The target was a protein annotated as polyketide cyclase / dehydrase and lipid transport.

Target sequence: MTILAACSTRGHDILPDVTPALDIVDETFLAVPASTVAAVFAEPASWTSYWPDLVLEVYTDRGDKGLRWTVRGALVGTMEVWLEPVLDGTLLHYFLRATPADATGQPLPLRPKDVRREFDRRARAAKAIALGLKGILEDGRPPGEPPRTADEGTR

Starting nanobody, numbered sequentially along the chain: QVQLQESGGGLVQPGGSLRLSCAASGFPIKVYTVSWVRQAPGEGREWVSDIRGPKGKTFYADSVKGRFTIARDNVKNTLYLLMDSLKSDDTAVYYCARPPSILSPAGMENLDHWGQGTQVTVSS

The two are predicted to dock like this:
């Protein structure tokens, strides 16, 4: 599996060998094949839309099984999507193991209350992304989009 | 790399028909909202039509409803605009475009990958 396992044993960044302030797991079932879900995550141009404050670099590409990224920017750590085929669809596993960071990439010394708030924000964002993808991929409905009107169409 | 390339424009008489194509590469067209937008000389851009997501639901500006048909071929990764009953007001450069992700709301302000455009001229 795991090019990361070799990289993480070096431990010279704060990513794999540092206890992260955030350790988030989310699971969402999507009634579509894993290859469909993988195609969504395989396009780097889309990552800024999901995670606008993160800089992401793939260190493991598992094709239809998902991706693993190093995370920099507002957080420092790792992130993963793992796509598990389940009889009639895909179980999307999301993992974020990261620490809030300053502009130089150093961990921010946050109060426990502020860490809990950041955890809640990131957990809600992860679920919102997964549910948005579920809606689009299963039903084809645009996220948050009402039917177009003539005024919108003429602009 | 995301690329969109339009073709099929040209000169046509009023009442005529054209078929525009937009070849997409670097992303699977079937999962995105992909749009046709036009720009007449000296005017701003006007959204024309889009096709959304895997189910391919289609939407049209009122100015083109009943005359234009958007379609896509997911195997060829190509978007089409079939234009019938063309009028002089349809004269414009036609662009295809997509948003940065499949989660982006529909709407012209959210489009950030654009083709080079193809000229359609309707002249009596």
């Amino acid at each position: 599996m795991t090019i990361l396992a070799a990289c993480s044993t070096r431990g010279h960044d704060i990513l794999p060998d540092v206890t992260p302030a955030l350790d988030i797991v989310d699971e969402t079932f999507l009634a579509v094949p894993a290859s469909t879900v993988a195609a969504v995550f395989a396009e780097p141009a889309s990552w800024t839309s999901y995670w606008p404050d993160l800089v992401l670099e793939v260190y493991t590409d598992r094709g239809d099984k998902g991706l693993r990224w190093t995370v920099r920017g507002a957080l420092v750590g790792t992130m993963e999507v793992w796509l598990e085929p389940v009889l009639d669809g895909t179980l999307l596993h999301y993992f974020l193991r990261a620490t809030p960071a300053d502009a130089t990439g150093q961990p921010l010394p946050l109060r426990p209350k502020d860490v809990r708030r950041e955890f809640d924000r990131r957990a809600r964002a992860a679920k919102a992304i997964a549910l948005g993808l579920k809606g689009i991929l299963e039903d084809g409905r645009p996220p948050g989009e009402p039917p177009r009107t003539a005024d919108e169409g003429t602009r | 790399q995301v690329q969109l390339q339009e073709s099929g424009g040209g000169l046509v008489q009023p009442g005529g028909s054209l078929r525009l194509s937009c070849a997409a590469s670097g992303f699977p067209i079937k999962v995105y909202t992909v749009s046709w937008v036009r720009q007449a000389p000296g005017e701003g851009r006007e959204w024309v039509s889009d096709i959304r997501g895997p189910k391919g639901k289609t939407f049209y500006a009122d100015s083109v409803k009943g005359r234009f048909t958007i379609a896509r071929d997911n195997v060829k990764n190509t978007l089409y605009l079939l234009m019938d009953s063309l009028k002089s007001d349809d004269t414009a450069v036609y662009y295809c475009a997509r948003p940065p992700s499949i989660l982006s709301p529909a709407g012209m302000e959210n489009l950030d990958h654009w083709g080079q455009g193809t000229q359609v001229t309707v002249s009596s």

Every structure and outcome described here was predicted by computation, and none was measured.

The first mutant carried D50Y in the binder's CDR2. The starting design had no reliable placement on the target, so the contacts of D50 were unknown. The mutant scored below the start, which remained the running best. Trading the carboxylate for an aromatic ring left the placement uncertain, with no contacts to explain the decline.

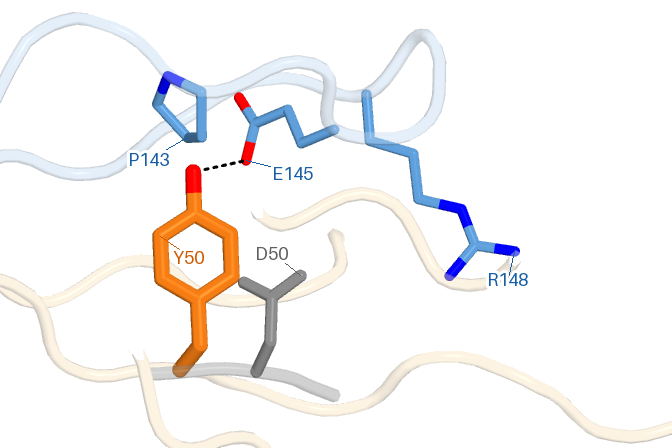
D50Y near target P143, E145 and R148, with the old side chain gray, the new one orange and target residues blue. These views use one predicted model apiece and draw its polar contacts as dashes; the discussion ignores those that don't recur across predictions.

R52Y removed a positive charge from CDR2, while P100N replaced a rigid proline in CDR3. Neither original residue had assignable contacts. Together they scored below the start. The complex was again poorly defined, and the two effects could not be separated.

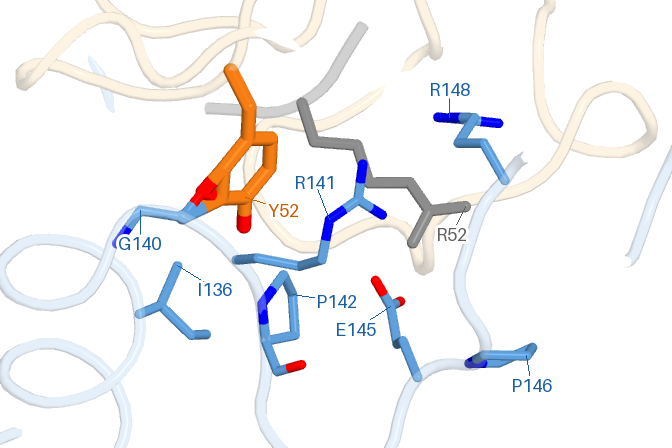
R52Y with target residues including I136, G140, P142 and R148.

R98K and L103Y changed CDR3 residues whose partners were likewise unknown, keeping a positive charge at one and making the other aromatic. This mutant scored below the start. It gave no dependable model from which to blame either replacement.

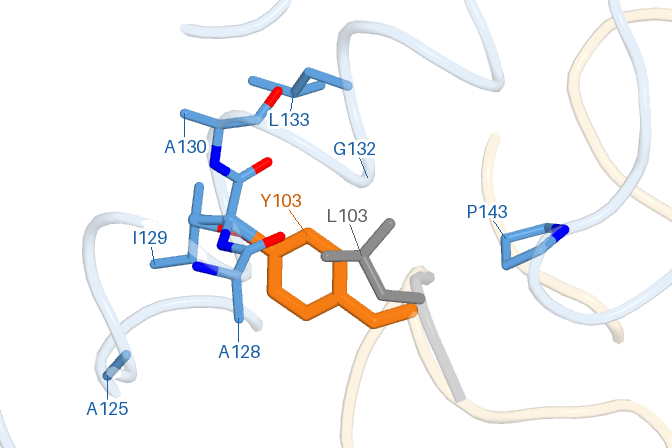
L103Y near target I129, G132, L133 and P143, with the old binder superimposed on the new pose.

D50W put tryptophan in place of the CDR2 aspartate, still without known contacts. It scored below the start, and its docking remained uncertain. Both aromatic replacements had now lost ground, suggesting that this position disfavored bulky rings or benefited from the acid.

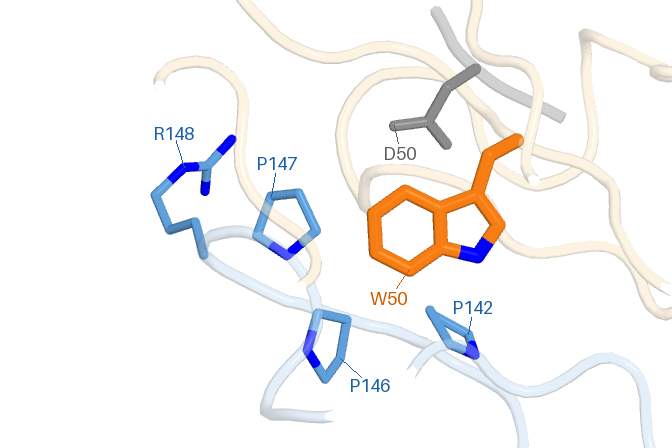
D50W near target P142, P146, P147 and R148.

R98Y exchanged the CDR3 arginine, whose partners were unresolved, for a neutral ring. The result scored below the start. No trustworthy interface emerged to show why.

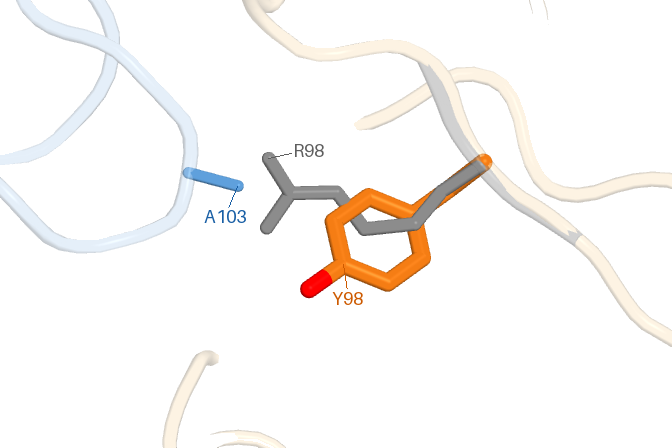
R98Y near target A103, with the old binder superimposed on the new pose.

K57R replaced a CDR2 lysine of undetermined contacts with another basic residue. The mutant scored above the start and became the running best. The binder now had a well-defined placement, in which R57 hydrogen-bonded to the backbone of target D139. The reach and multiple hydrogen-bond donors of the guanidinium group may have outweighed repulsion from nearby target R148.

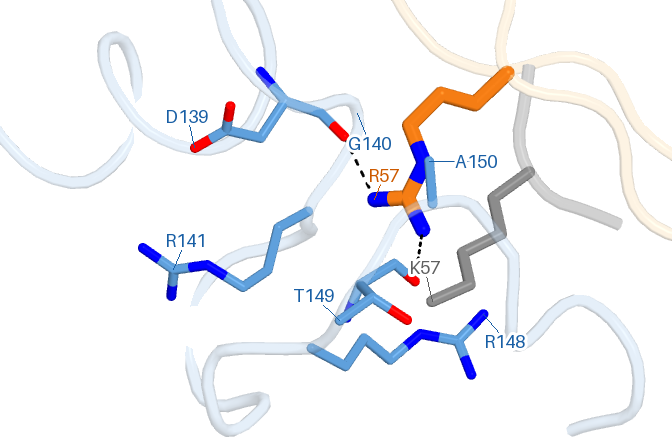
K57R with target residues including D139, G140 and R148.

With K57R retained, R98Y was combined with S101T in CDR3. Binder R98 had formed a salt bridge with target E43, and S101 had grazed target S49 and Y50. The pair scored far below the running best. The binder could no longer be placed reliably. Losing the salt bridge was a plausible cause, although the added methyl of threonine may also have contributed.

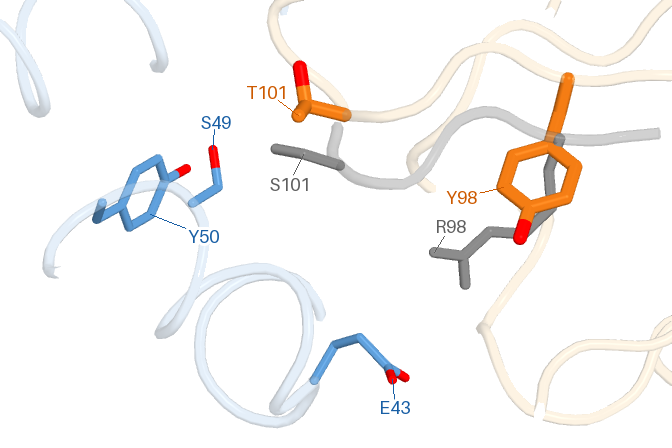
S101T and R98Y near target E43, S49 and Y50.

The next mutant combined R57L and L103R. Binder R57 had hydrogen-bonded to the target's D139 backbone, while L103 had nestled among target Y50, I129, G132, L133 and P143. It scored far below the running best and lost its defined placement. A charge in that largely hydrophobic pocket would probably be costly, but leucine at 57 also removed a hydrogen-bonding side chain, so neither could be singled out.

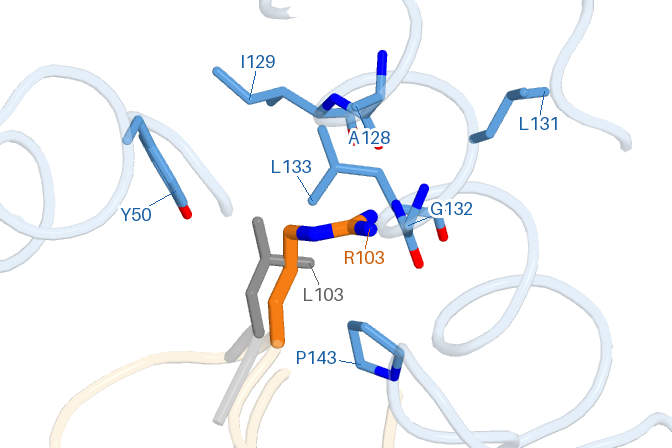
L103R among target residues including Y50, I129, L133 and P143, with the mutant superimposed on the earlier design's pose.

P28T in CDR1 was paired with A106V in CDR3. Binder P28 had rested against target A39, and A106 against target P142. This mutant scored far above the running best, and both replacements were carried forward. Each new residue kept the same partner, while binder K30 gained a hydrogen bond and packing with target T36. Removing proline may have let CDR1 settle closer, and valine may have covered the target's proline ring more fully, but neither replacement was tested alone.

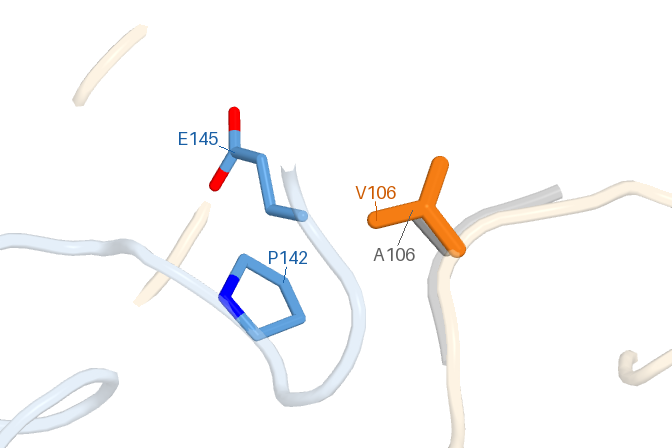
A106V near target P142 and E145.

I102V shortened a CDR3 side chain that had lain against target V40 and I136. It scored above the running best and was kept. Valine preserved both hydrophobic contacts, while binder V31 gained packing with target T36, and binder S101 with target Y50. The smaller side chain probably allowed its neighbors to sit closer to the target's helices.

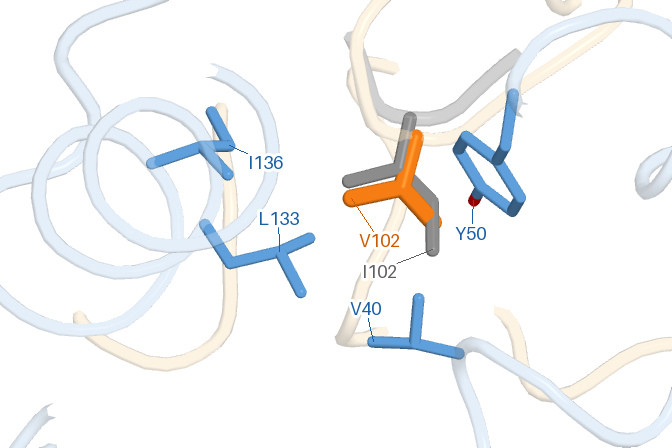
I102V among target V40, Y50, L133 and I136.

R57K restored the original lysine. By this stage binder R57 lay against target G140 and R148, despite sharing the latter's charge. The reversion scored below the running best. Lysine only brushed target D139 and G140, suggesting that the broad, flat guanidinium supplied contact that a positive charge alone could not.

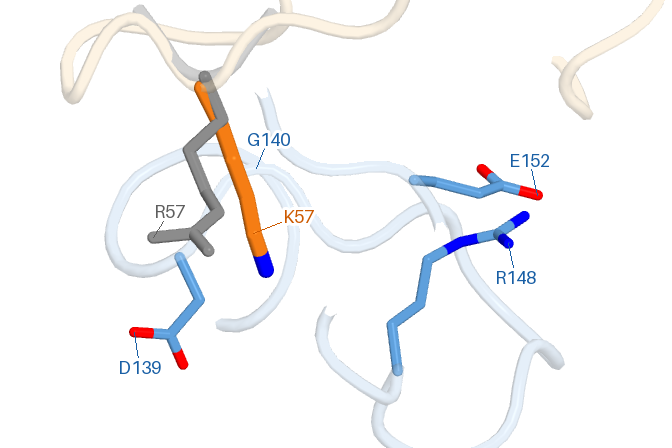
R57K near target D139, G140, R148 and E152.

R98Y was then made alone in the running best, where the arginine formed a salt bridge with target E43. The mutant scored below that design. Tyrosine made only marginal contact with E43, and new packing between binder K55 and target E138 did not compensate. The lost charge pair was the likely reason, consistent with the earlier mutants carrying this tyrosine.

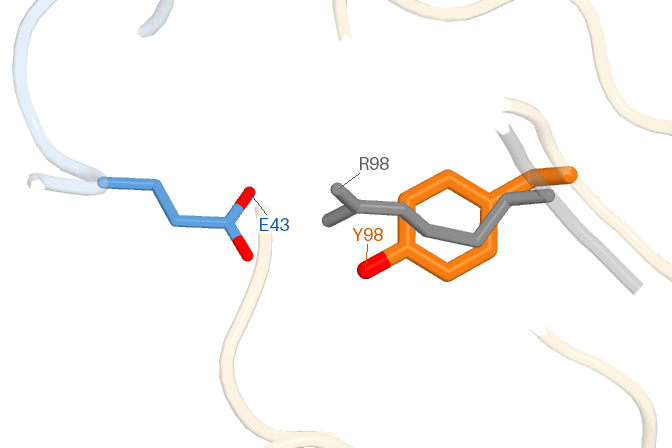
R98Y beside target E43.

P100S replaced a CDR3 proline that had lightly touched target S46 and S49. It scored about level with the running best and was not adopted. Serine made the same glancing contacts, so the proline ring appeared to contribute little here.

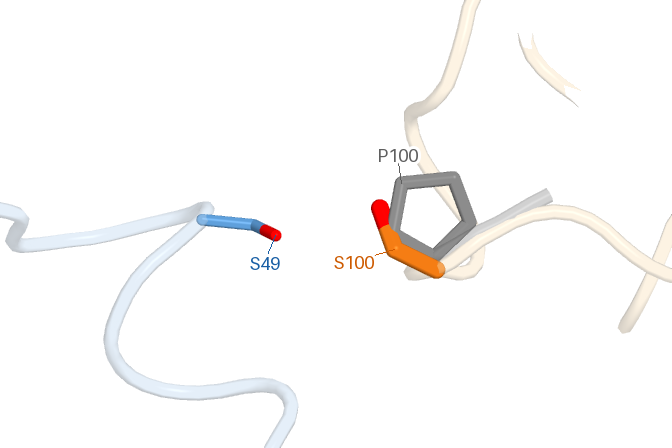
P100S beside target S49.

S101L enlarged the neighboring serine, which had sat against target Y50. This replacement scored far below the running best. Leucine reached target S46 and S49 as well as Y50, and binder K55 gained contact with target E138. The added contacts did not explain the drop, though a bulky nonpolar group may have crowded the loop or shielded the target's serine hydroxyls from water.

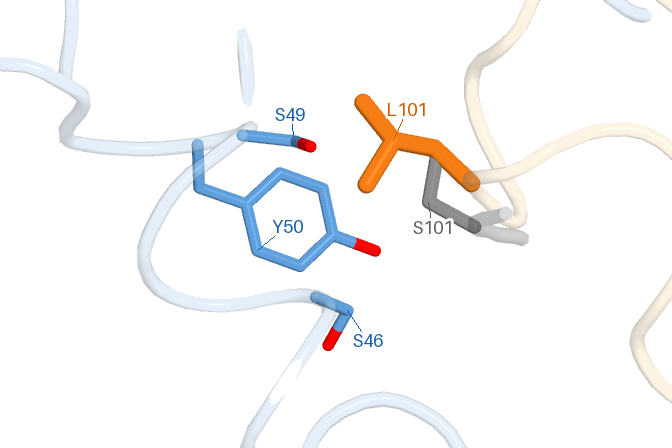
S101L near target S46, S49 and Y50.

F59L removed a CDR2 aromatic ring that had leaned on target E152. The mutant scored about the same as the running best, which was retained. Leucine had no persistent target contact, while binder K55 again met target E138. The ring's contact was probably dispensable, or its loss was offset.

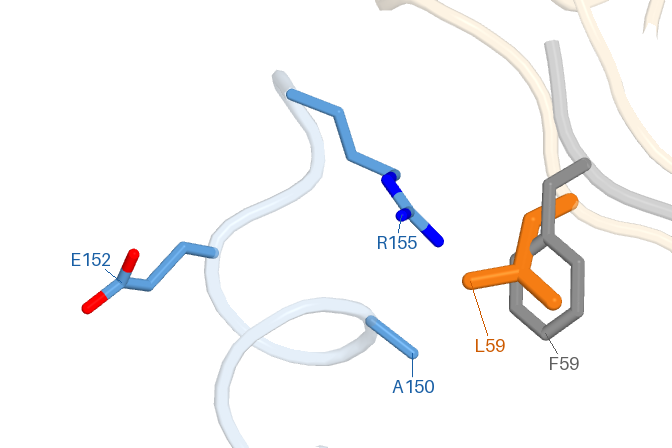
F59L near target A150, E152 and R155.

D112A neutralized a CDR3 aspartate that had made no consistent contact with the target. It scored on a par with the running best and was not kept. Alanine also stayed clear of the target. Binder F59 lost its contact with target E152, further suggesting that this interaction mattered little.

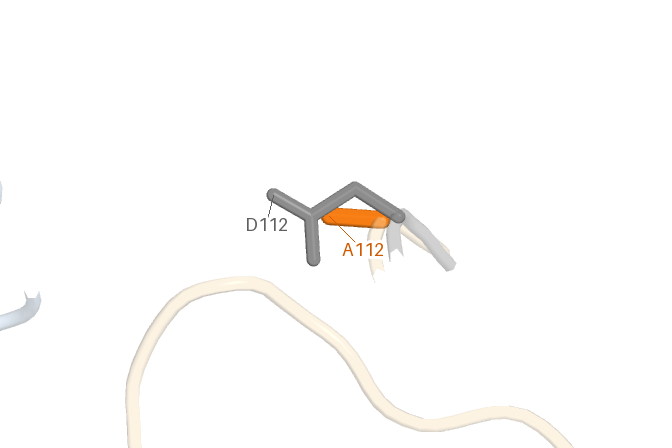
D112A, with no target residue close enough to be drawn.

G53A added a methyl group to a CDR2 glycine that had just reached target I136. The mutant scored far below the running best. Alanine grazed target I136 and G140, and binder K55 gained a hydrogen bond to the target's E138 backbone. However, binder K30, V31 and R52 lost their packing with target T36, L137 and G140, respectively. The methyl may have acted as a wedge or altered a backbone turn, disturbing both CDR1 and CDR2.

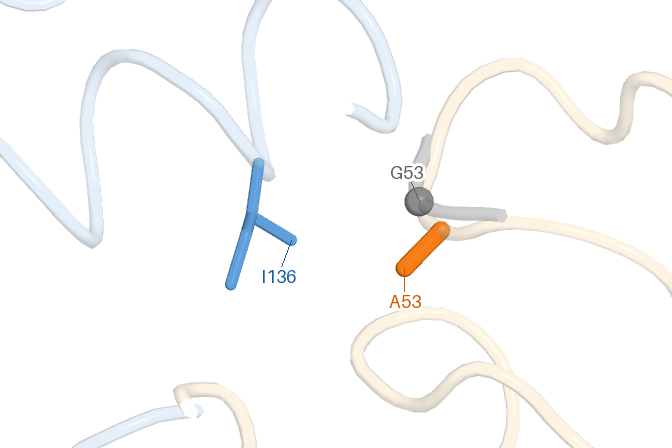
G53A beside target I136.

The best design overall carried P28T, K57R, I102V and A106V. It scored far above the start and had a confidently predicted interface.

Final sequence: QVQLQESGGGLVQPGGSLRLSCAASGFTIKVYTVSWVRQAPGEGREWVSDIRGPKGRTFYADSVKGRFTIARDNVKNTLYLLMDSLKSDDTAVYYCARPPSVLSPVGMENLDHWGQGTQVTVSS

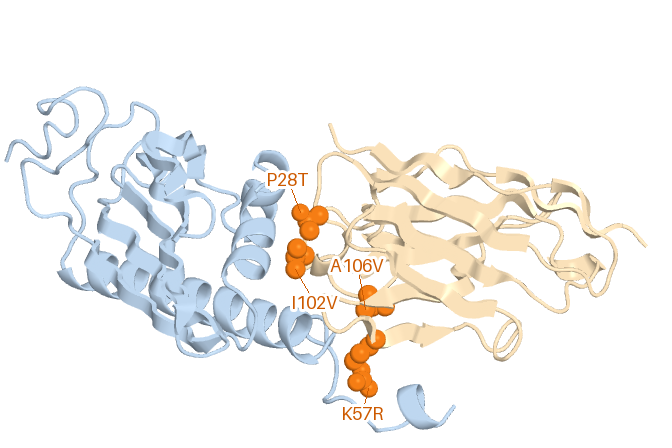
The whole final complex, with the target pale blue, the binder pale orange and side chains that differ from the start as orange spheres.

Taken together, the predictions favored a binder that covered the target's hydrophobic surface with aliphatic CDR3 residues: V102 on target V40 and I136, L103 in the pocket around target Y50, I129 and L133, and V106 on target P142. Polar contacts flanked this core, with binder R98 and Y32 engaging target E43 and binder K30 hydrogen-bonding to target T36. Binder T28 and V31 covered target A39. In CDR2, R52, P54 and K55 lay along the target stretch from L137 to P142, and arginine was preferred to lysine at binder position 57.

The predictions also favored small residues where the loops approached the target: glycine at binder position 53, serine at 101, and valine over isoleucine at 102. They disfavored added bulk at 53 and 101, tyrosine in place of the charged R98 and, less certainly, aromatic rings at binder position 50 or a charge at 103. Binder positions 59, 100 and 112 tolerated the single replacements tried but offered no predicted gain.